# Minibinder variants against an OmpR-family response regulator

The target was an OmpR-family DNA-binding response regulator from Burkholderiales, possibly one domain of it.

Target sequence: MLILDWQGSDLDGAEVLRRAREKLAPKAPVLFMTNSAGEDDIVAGIKAGADDYLVKPLRRNELALRAQALLRIAYPTQNSAEQLQFGNYTFETRAGRLLMDGEPLDVTHKEFALALLFFRNLGRPLSRAYIHEAVWQRETALPSRTMDTHVSRVRNKLQLKPEHGYRLVPVYSYGYRLEKLSSQPANA

Starting binder: HPPYPGPRMILIQDLDPKNPEDVRNFRVVTEVMREVMEEKARRAGRSIRVRVERLGPNRVKVVIEVVQ

The two are predicted to dock like this:
């Protein structure tokens, strides 16, 4: 999202906006700030492609509300094409946010990618080479301990344990597998 | 050179350091930008990066983006 200091009437604000959008997503929201509450200046800004405006002197609460609203349009947390649900886990792939029972988990980007890979392949054993290529790219030299550490962190942070209906286990001489256990807690 | 996929806020502002209104406006806007982006990053389990660049003698660009 873009915030412009723009006076509308005699500025190259439209040119500044055009140049800024060359480096942004095509529909990036634009909020401009102006000294003028004049209708002609505001209309000129909106016609140039601004989504909203603020008149100086700026009020913190008004700026925050307008900025947050425009950010929701540009970076929706509920984009269904980029949101995947597996049981009580939700992967917001665009935001990189992982929820367990609706509560955000504090995961790194690698932990998020590794967890998503396991859930997309639930019940299937994945080789170390496949996991390495999918998460760390095939051209990166990766010590064996680095993958094992990340798998351990994913297991612990997501509570992938039998008492929670999951098991993330090594497959001897091969790699790892995420398993979904029965929904009968007494047998988990 | 791929664009950064995470949320981004960009300020382009006239800032005359001798003009107290410009300085006050810059402070208010950048503080709000940081607060909003920190909250968004926190909900995503990520952090922010702040970059400041002068575009000319009286013009600044501030970029705040969610990273990691």
């Amino acid at each position: 999202m873009l915030i412009l200091d723009w006076q509308g009437s005699d500025l190259d604000g439209a040119e500044v906006l055009r140049r800024a959008r060359e480096k942004l997503a095509p529909k990036a929201p634009v909020l401009f700030m102006t000294n003028s509450a004049g209708e002609d200046d505001i209309v000129a800004g909106i016609k140039a492609g601004a989504d909203d405006y603020l008149v100086k002197p700026l009020r913190r609460n008004e700026l925050a509300l307008r900025a947050q609203a425009l950010l929701r349009i540009a970076y929706p947390t509920q984009n269904s094409a980029e949101q995947l649900q597996f049981g009580n886990y939700t992967f917001e792939t665009r935001a990189g946010r992982l929820l367990m029972d609706g509560e955000p988990l504090d995961v790194t980007h690698k932990e998020f990618a590794l967890a998503l890979l396991f859930f997309r392949n639930l019940g299937r054993p994945l080789s170390r080479a496949y996991i390495h290529e999918a998460v760390w790219q095939r051209e990166t030299a990766l010590p064996s301990r680095t993958m094992d550490t990340h798998v351990s962190r994913v297991r612990n942070k997501l509570q992938l344990k039998p008492e929670h209906g999951y098991r993330l286990v090594p497959v001897y001489s091969y790699g790892y597998r995420l398993e979904k256990l029965s929904s009968q807690p007494a047998n988990a | 050179h791929p664009p950064y996929p995470g949320p981004r806020m960009i300020l382009i502002q006239d800032l005359d350091p001798k003009n107290p209104e410009d300085v006050r406006n810059f402070r208010v806007v950048t503080e709000v930008m940081r607060e909003v982006m920190e909250e968004k990053a926190r909900r995503a389990g990520r952090s922010i990066r702040v970059r400041v660049e002068r575009l000319g003698p009286n013009r600044v660009k501030v970029v705040i983006e969610v990273v990691q």

Binding was never measured, and every structure and outcome here is a computational prediction.

1. The first variant carried V28E. In the binder's helix, V28 had only grazed target L58, R60 and L63. The replacement was predicted to be damaging, and the binder could not be placed reliably. A charge beside two leucines may have cost more than pairing with the arginine could repay.

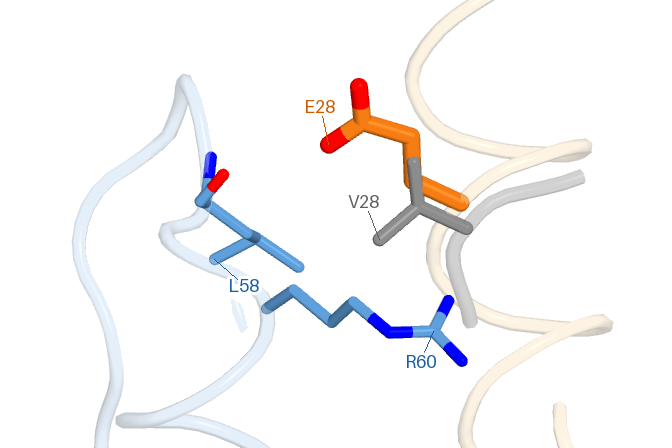
V28E beside target L58 and R60, with the old side chain gray, the new one orange and target residues blue. Each close-up shows one of several predicted models, with close polar atoms joined by dashes; the description keeps to bonds found in a majority of the models.

2. The next variant combined E35P, M37W, R46E and Q68R. On the binder's helix, E35 had formed a salt bridge with target R60 and M37 had brushed target L71; the two loop residues had no stable contacts. The set was predicted to be damaging and left the binding mode uncertain. Proline removes the charge and tends to break helices, making it a plausible but unproven cause.

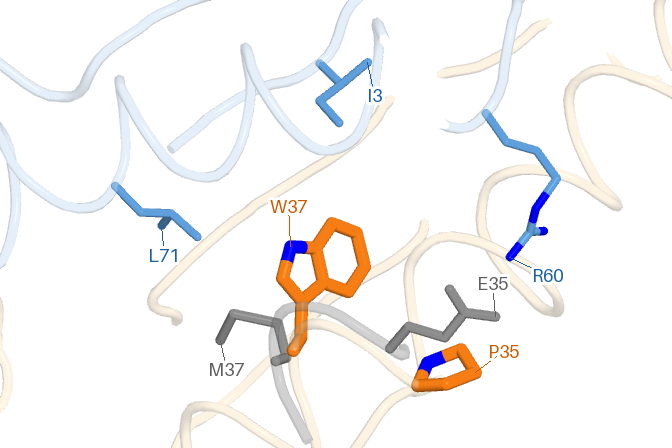
M37W and E35P overlaid on the earlier pose, with target I3, R60 and L71.

3. L11M and Q68F changed a first-strand residue that rested on target I3 and the binder's last residue, which had no regular partner. The prediction was that the pair would be damaging, with no dependable complex. Flexible methionine may have fitted less snugly than leucine, though its effect was not isolated.

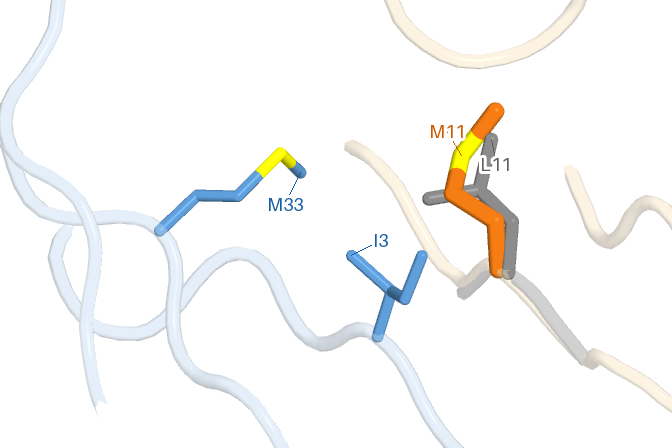
L11M with target I3 and M33.

4. M9Q, Q13R, V32I and R43P came together. In the first strand, M9 had touched target M1 and L71, and Q13 target D5. In the helix, V32 had sat against target R60, L63 and A64, while R43 made no lasting contact. This variant was predicted to be damaging, and its placement was unclear. A polar group in a hydrophobic patch or a proline in the helix could have contributed.

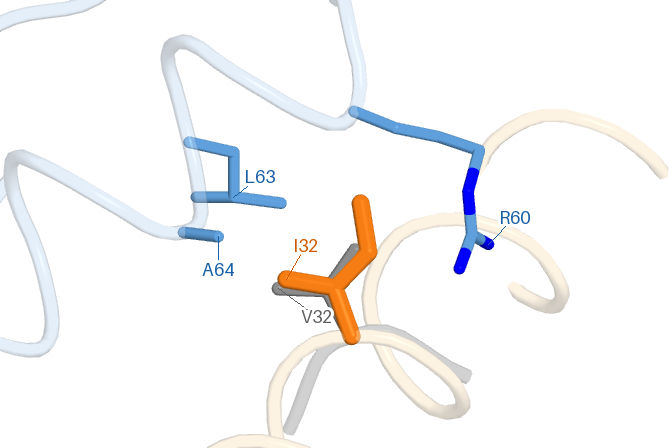
V32I overlaid on the earlier pose, with target R60, L63 and A64.

5. Q13M alone replaced the strand glutamine lying against target D5. It was predicted to be damaging. No trustworthy arrangement emerged to explain why, although a polar neighbor may have suited the aspartate in the starting interface.

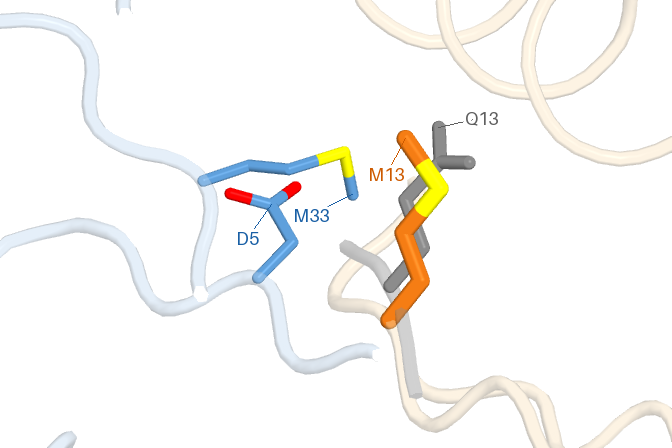
Q13M with target D5 and M33.

6. M9V in the strand accompanied E35Y, M37R and R43P in the helix. M9 had contacted target M1 and L71, E35 had paired with target R60, and M37 had skimmed target L71; R43 had no steady partner. The combination was predicted to be severely damaging, with no credible docking. Losing a salt bridge while adding a helical proline offered a possible explanation, but no replacement could be singled out.

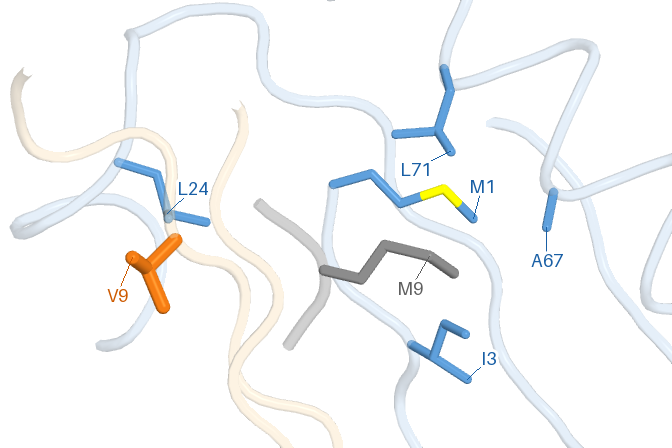
M9V overlaid on the earlier pose, with target M1, I3, L24, A67 and L71.

7. P7L, D14L, E31F and M33H spanned loop, strand and helix. P7 had leaned on target Y75, and D14 had made a backbone hydrogen bond to target D5 despite their like charges. E31 had bridged to target R60, and binder M33 had touched target I3. Together they were predicted to be damaging, leaving the complex unresolved. Any relief of repulsion may have been outweighed by lost charge pairing and packing.

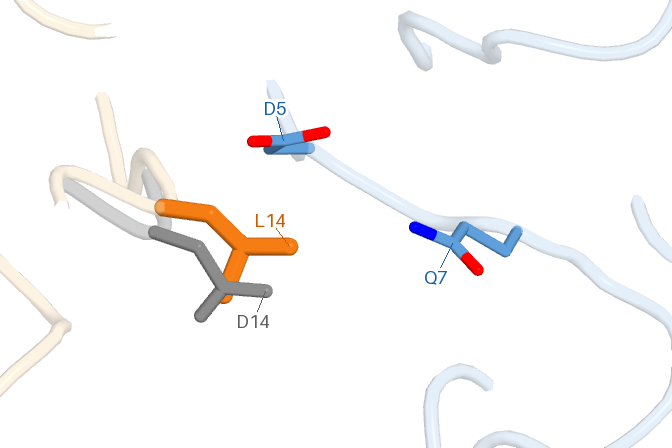
D14L overlaid on the earlier pose, with target D5 and Q7.

8. M9Y, I10L and I12L altered the first strand, and V28L the helix. I10 and I12 had paired backbones with target M1, I3 and D5 while packing among target L2, L4, V16 and L24. M9 had met target M1 and L71, and V28 had lightly touched target L58, R60 and L63. The predicted effect was damaging, without a reliable pose. Isoleucine favors strands more than leucine does, so the pairing may have suffered, though the bulky tyrosine was also suspect.

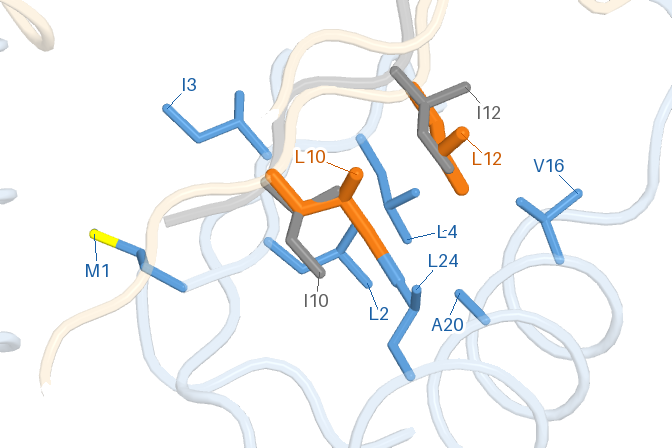
I12L and I10L with target M1, L2, I3, L4, V16, A20 and L24.

9. P7G and R46K both fell in loops, where only P7 had a persistent contact, with target Y75. The pair was predicted to be damaging and gave no settled placement. Glycine probably sacrificed both proline's rigidity and its packing against the aromatic ring.

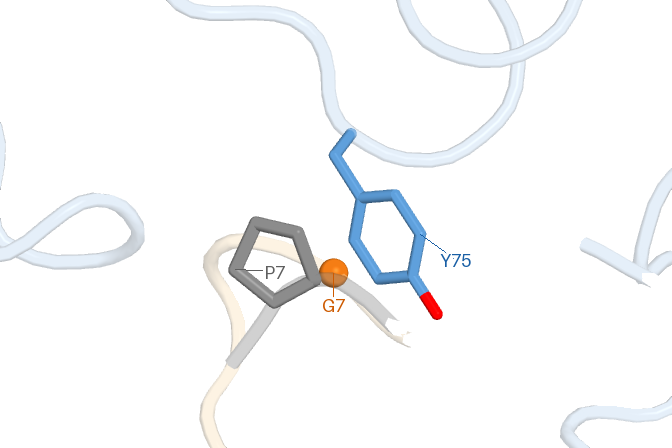
P7G overlaid on the earlier pose, with target Y75.

10. M9I, still on the starting binder, replaced the strand methionine that touched target M1 and L71. It was predicted to be strongly advantageous and became the best design so far. I9 packed against target M1 and I3, while binder N25 gained contact with target K56, and M37 with target L71. A hydrophobic, β-branched side chain may have steadied the strand while filling this patch. The smaller valine, like glutamine and tyrosine, had appeared only alongside other replacements, preventing a clean comparison.

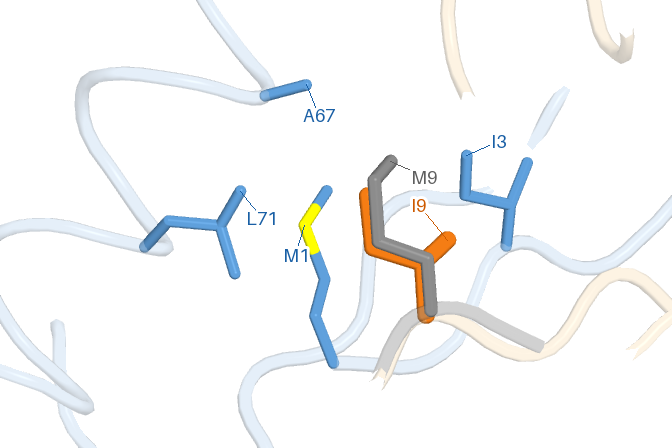
M9I with target M1, I3, A67 and L71.

11. With I9 carried forward, R59T shortened a third-strand residue that had just reached target V16. The change was predicted to be severely damaging. T59 hydrogen-bonded to target D10 and packed against target D10 and L11, while binder Q13 gained target M33 and D14 gained target G8 and S9. However, binder I12, M37 and K40 lost their packing on target L4, L71 and Y75, respectively. The binder may have shifted toward the target's loop at the expense of hydrophobic contacts.

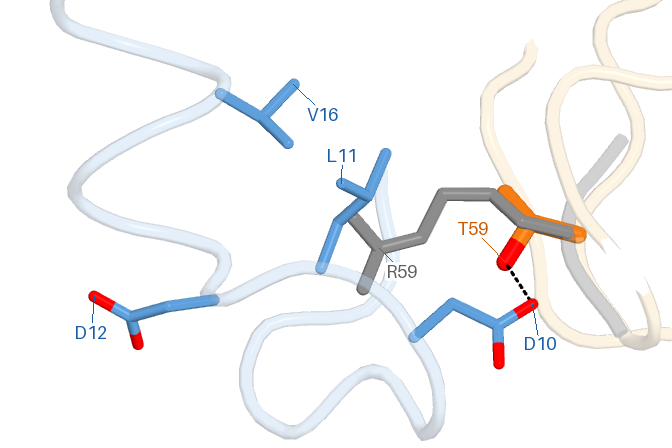
R59T with target D10, L11, D12 and V16.

12. N58K put a positive charge at a loop position with no stable target contact. This replacement was predicted to be damaging. The lysine found no partner either, and binder N25 lost its packing against target L58; the local contacts did not explain the result.

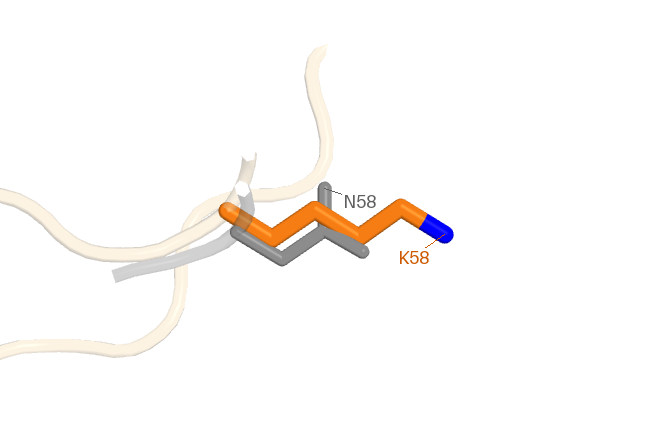
N58K, with no target residue near enough to draw.

13. D14N, N25D, V36I and N58K were made together. Strand residue D14 had bonded through its backbone to the like-charged target D5. In the helix, N25 had touched target K56 and L58, and V36 target Q68; loop residue N58 lacked a partner. Predicted to be advantageous, this variant became the best design so far. N14 kept the backbone bond and added a hydrogen bond to the backbone of target Q7, D25 bonded to that of target L58, and I36 also reached target A64. K58 remained unengaged. Binder Q13, M33 and K40 gained target M33, A67 and L71, respectively, while M37 left target L71 and K40 left target Y75. Reduced repulsion and fuller helix packing probably helped, although the credit could not be divided.

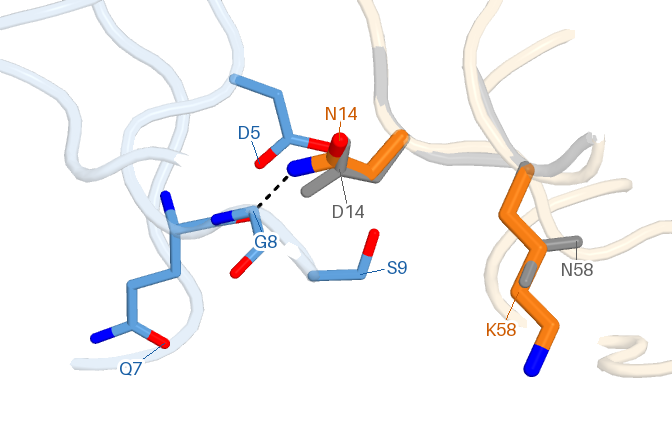
D14N and N58K with target D5, Q7, G8 and S9, the old binder overlaid on the new pose.

14. Q13M and R59T were added to that design, in which Q13 lay against target D5 and M33, and R59 against target L11. The pair was predicted to be advantageous and was kept. M13 retained only target M33, T59 hydrogen-bonded to target D10, and N14 gained hydrogen bonds to target S9. Binder I9 lost contact with target I3, and V28 with target R60. Each replacement had been unfavorable alone in an earlier design, so the benefit apparently depended on their pairing or on the intervening changes. Perhaps neutral N14 let the binder approach this acidic loop more comfortably.

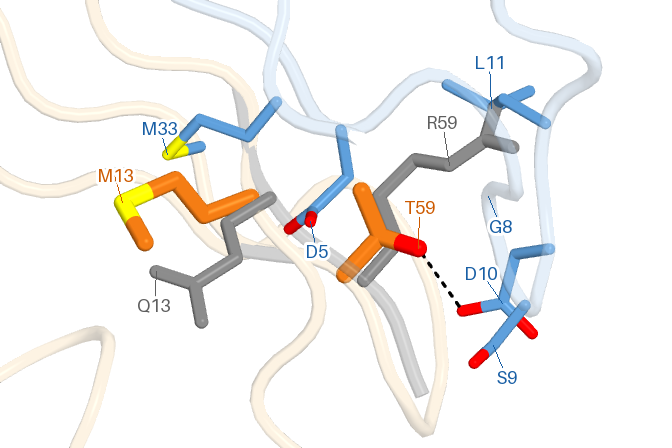
R59T and Q13M with target D5, G8, S9, D10, L11 and M33.

15. R46K exchanged one basic residue for another at a loop position without lasting target contacts. It was predicted to be tolerated, with essentially no change, and was not carried forward. K46 likewise engaged nothing, suggesting that P7G had been the liability in variant 9, although the backgrounds differed.

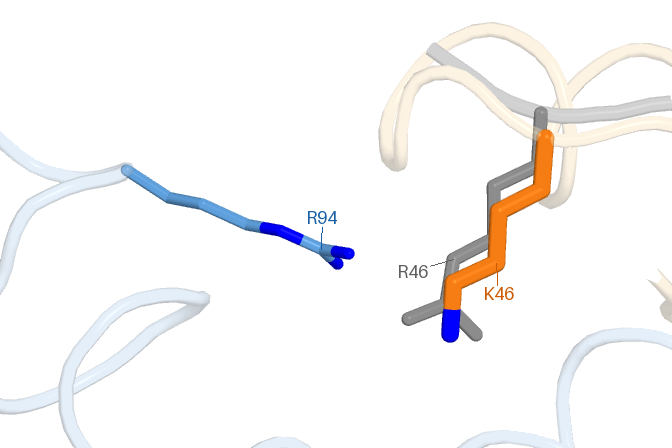
R46K with target R94.

The best design overall was variant 14, which carried M9I, Q13M, D14N, N25D, V36I, N58K and R59T. It was predicted to be far better than the start, with a confidently modelled interface.

Final binder: HPPYPGPRIILIMNLDPKNPEDVRDFRVVTEVMREIMEEKARRAGRSIRVRVERLGPKTVKVVIEVVQ

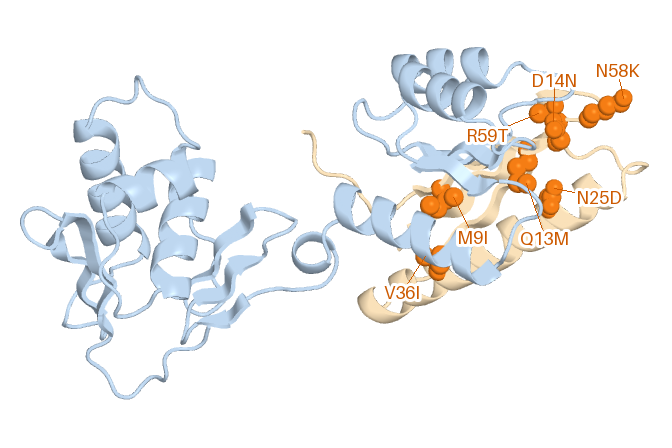
The final complex, with the target pale blue, the binder pale orange and side chains that differ from the start as orange spheres.

The predictions favored a binder strand whose positions 8, 10 and 12 paired backbones with target M1, I3 and D5. Hydrophobic I9, I10, L11 and I12 supplied the binder's packing there, with I9 the only individually isolated gain, and P7 rested on target Y75. Along the helix, the favored design placed acids at 25, 31 and 35, pairing the first with target K56 and the others with target R60. Hydrophobic residues at 29, 32, 33 and 36 covered the target helix around L63, A64 and A67.

Near target residues 5–10, the predictions favored neutral hydrogen-bonding side chains at binder positions 14 and 59, accompanied by M13 against target M33 and by K58, which finally touched target S9 and D10. These are best transferred together, since Q13M, N58K and R59T were each predicted to be damaging alone in earlier designs. The predictions also argued against glutamate at 28 and, less directly because the replacements were combined, against helical prolines, glycine at 7, leucines at 10 and 12, and removing the acids facing target R60.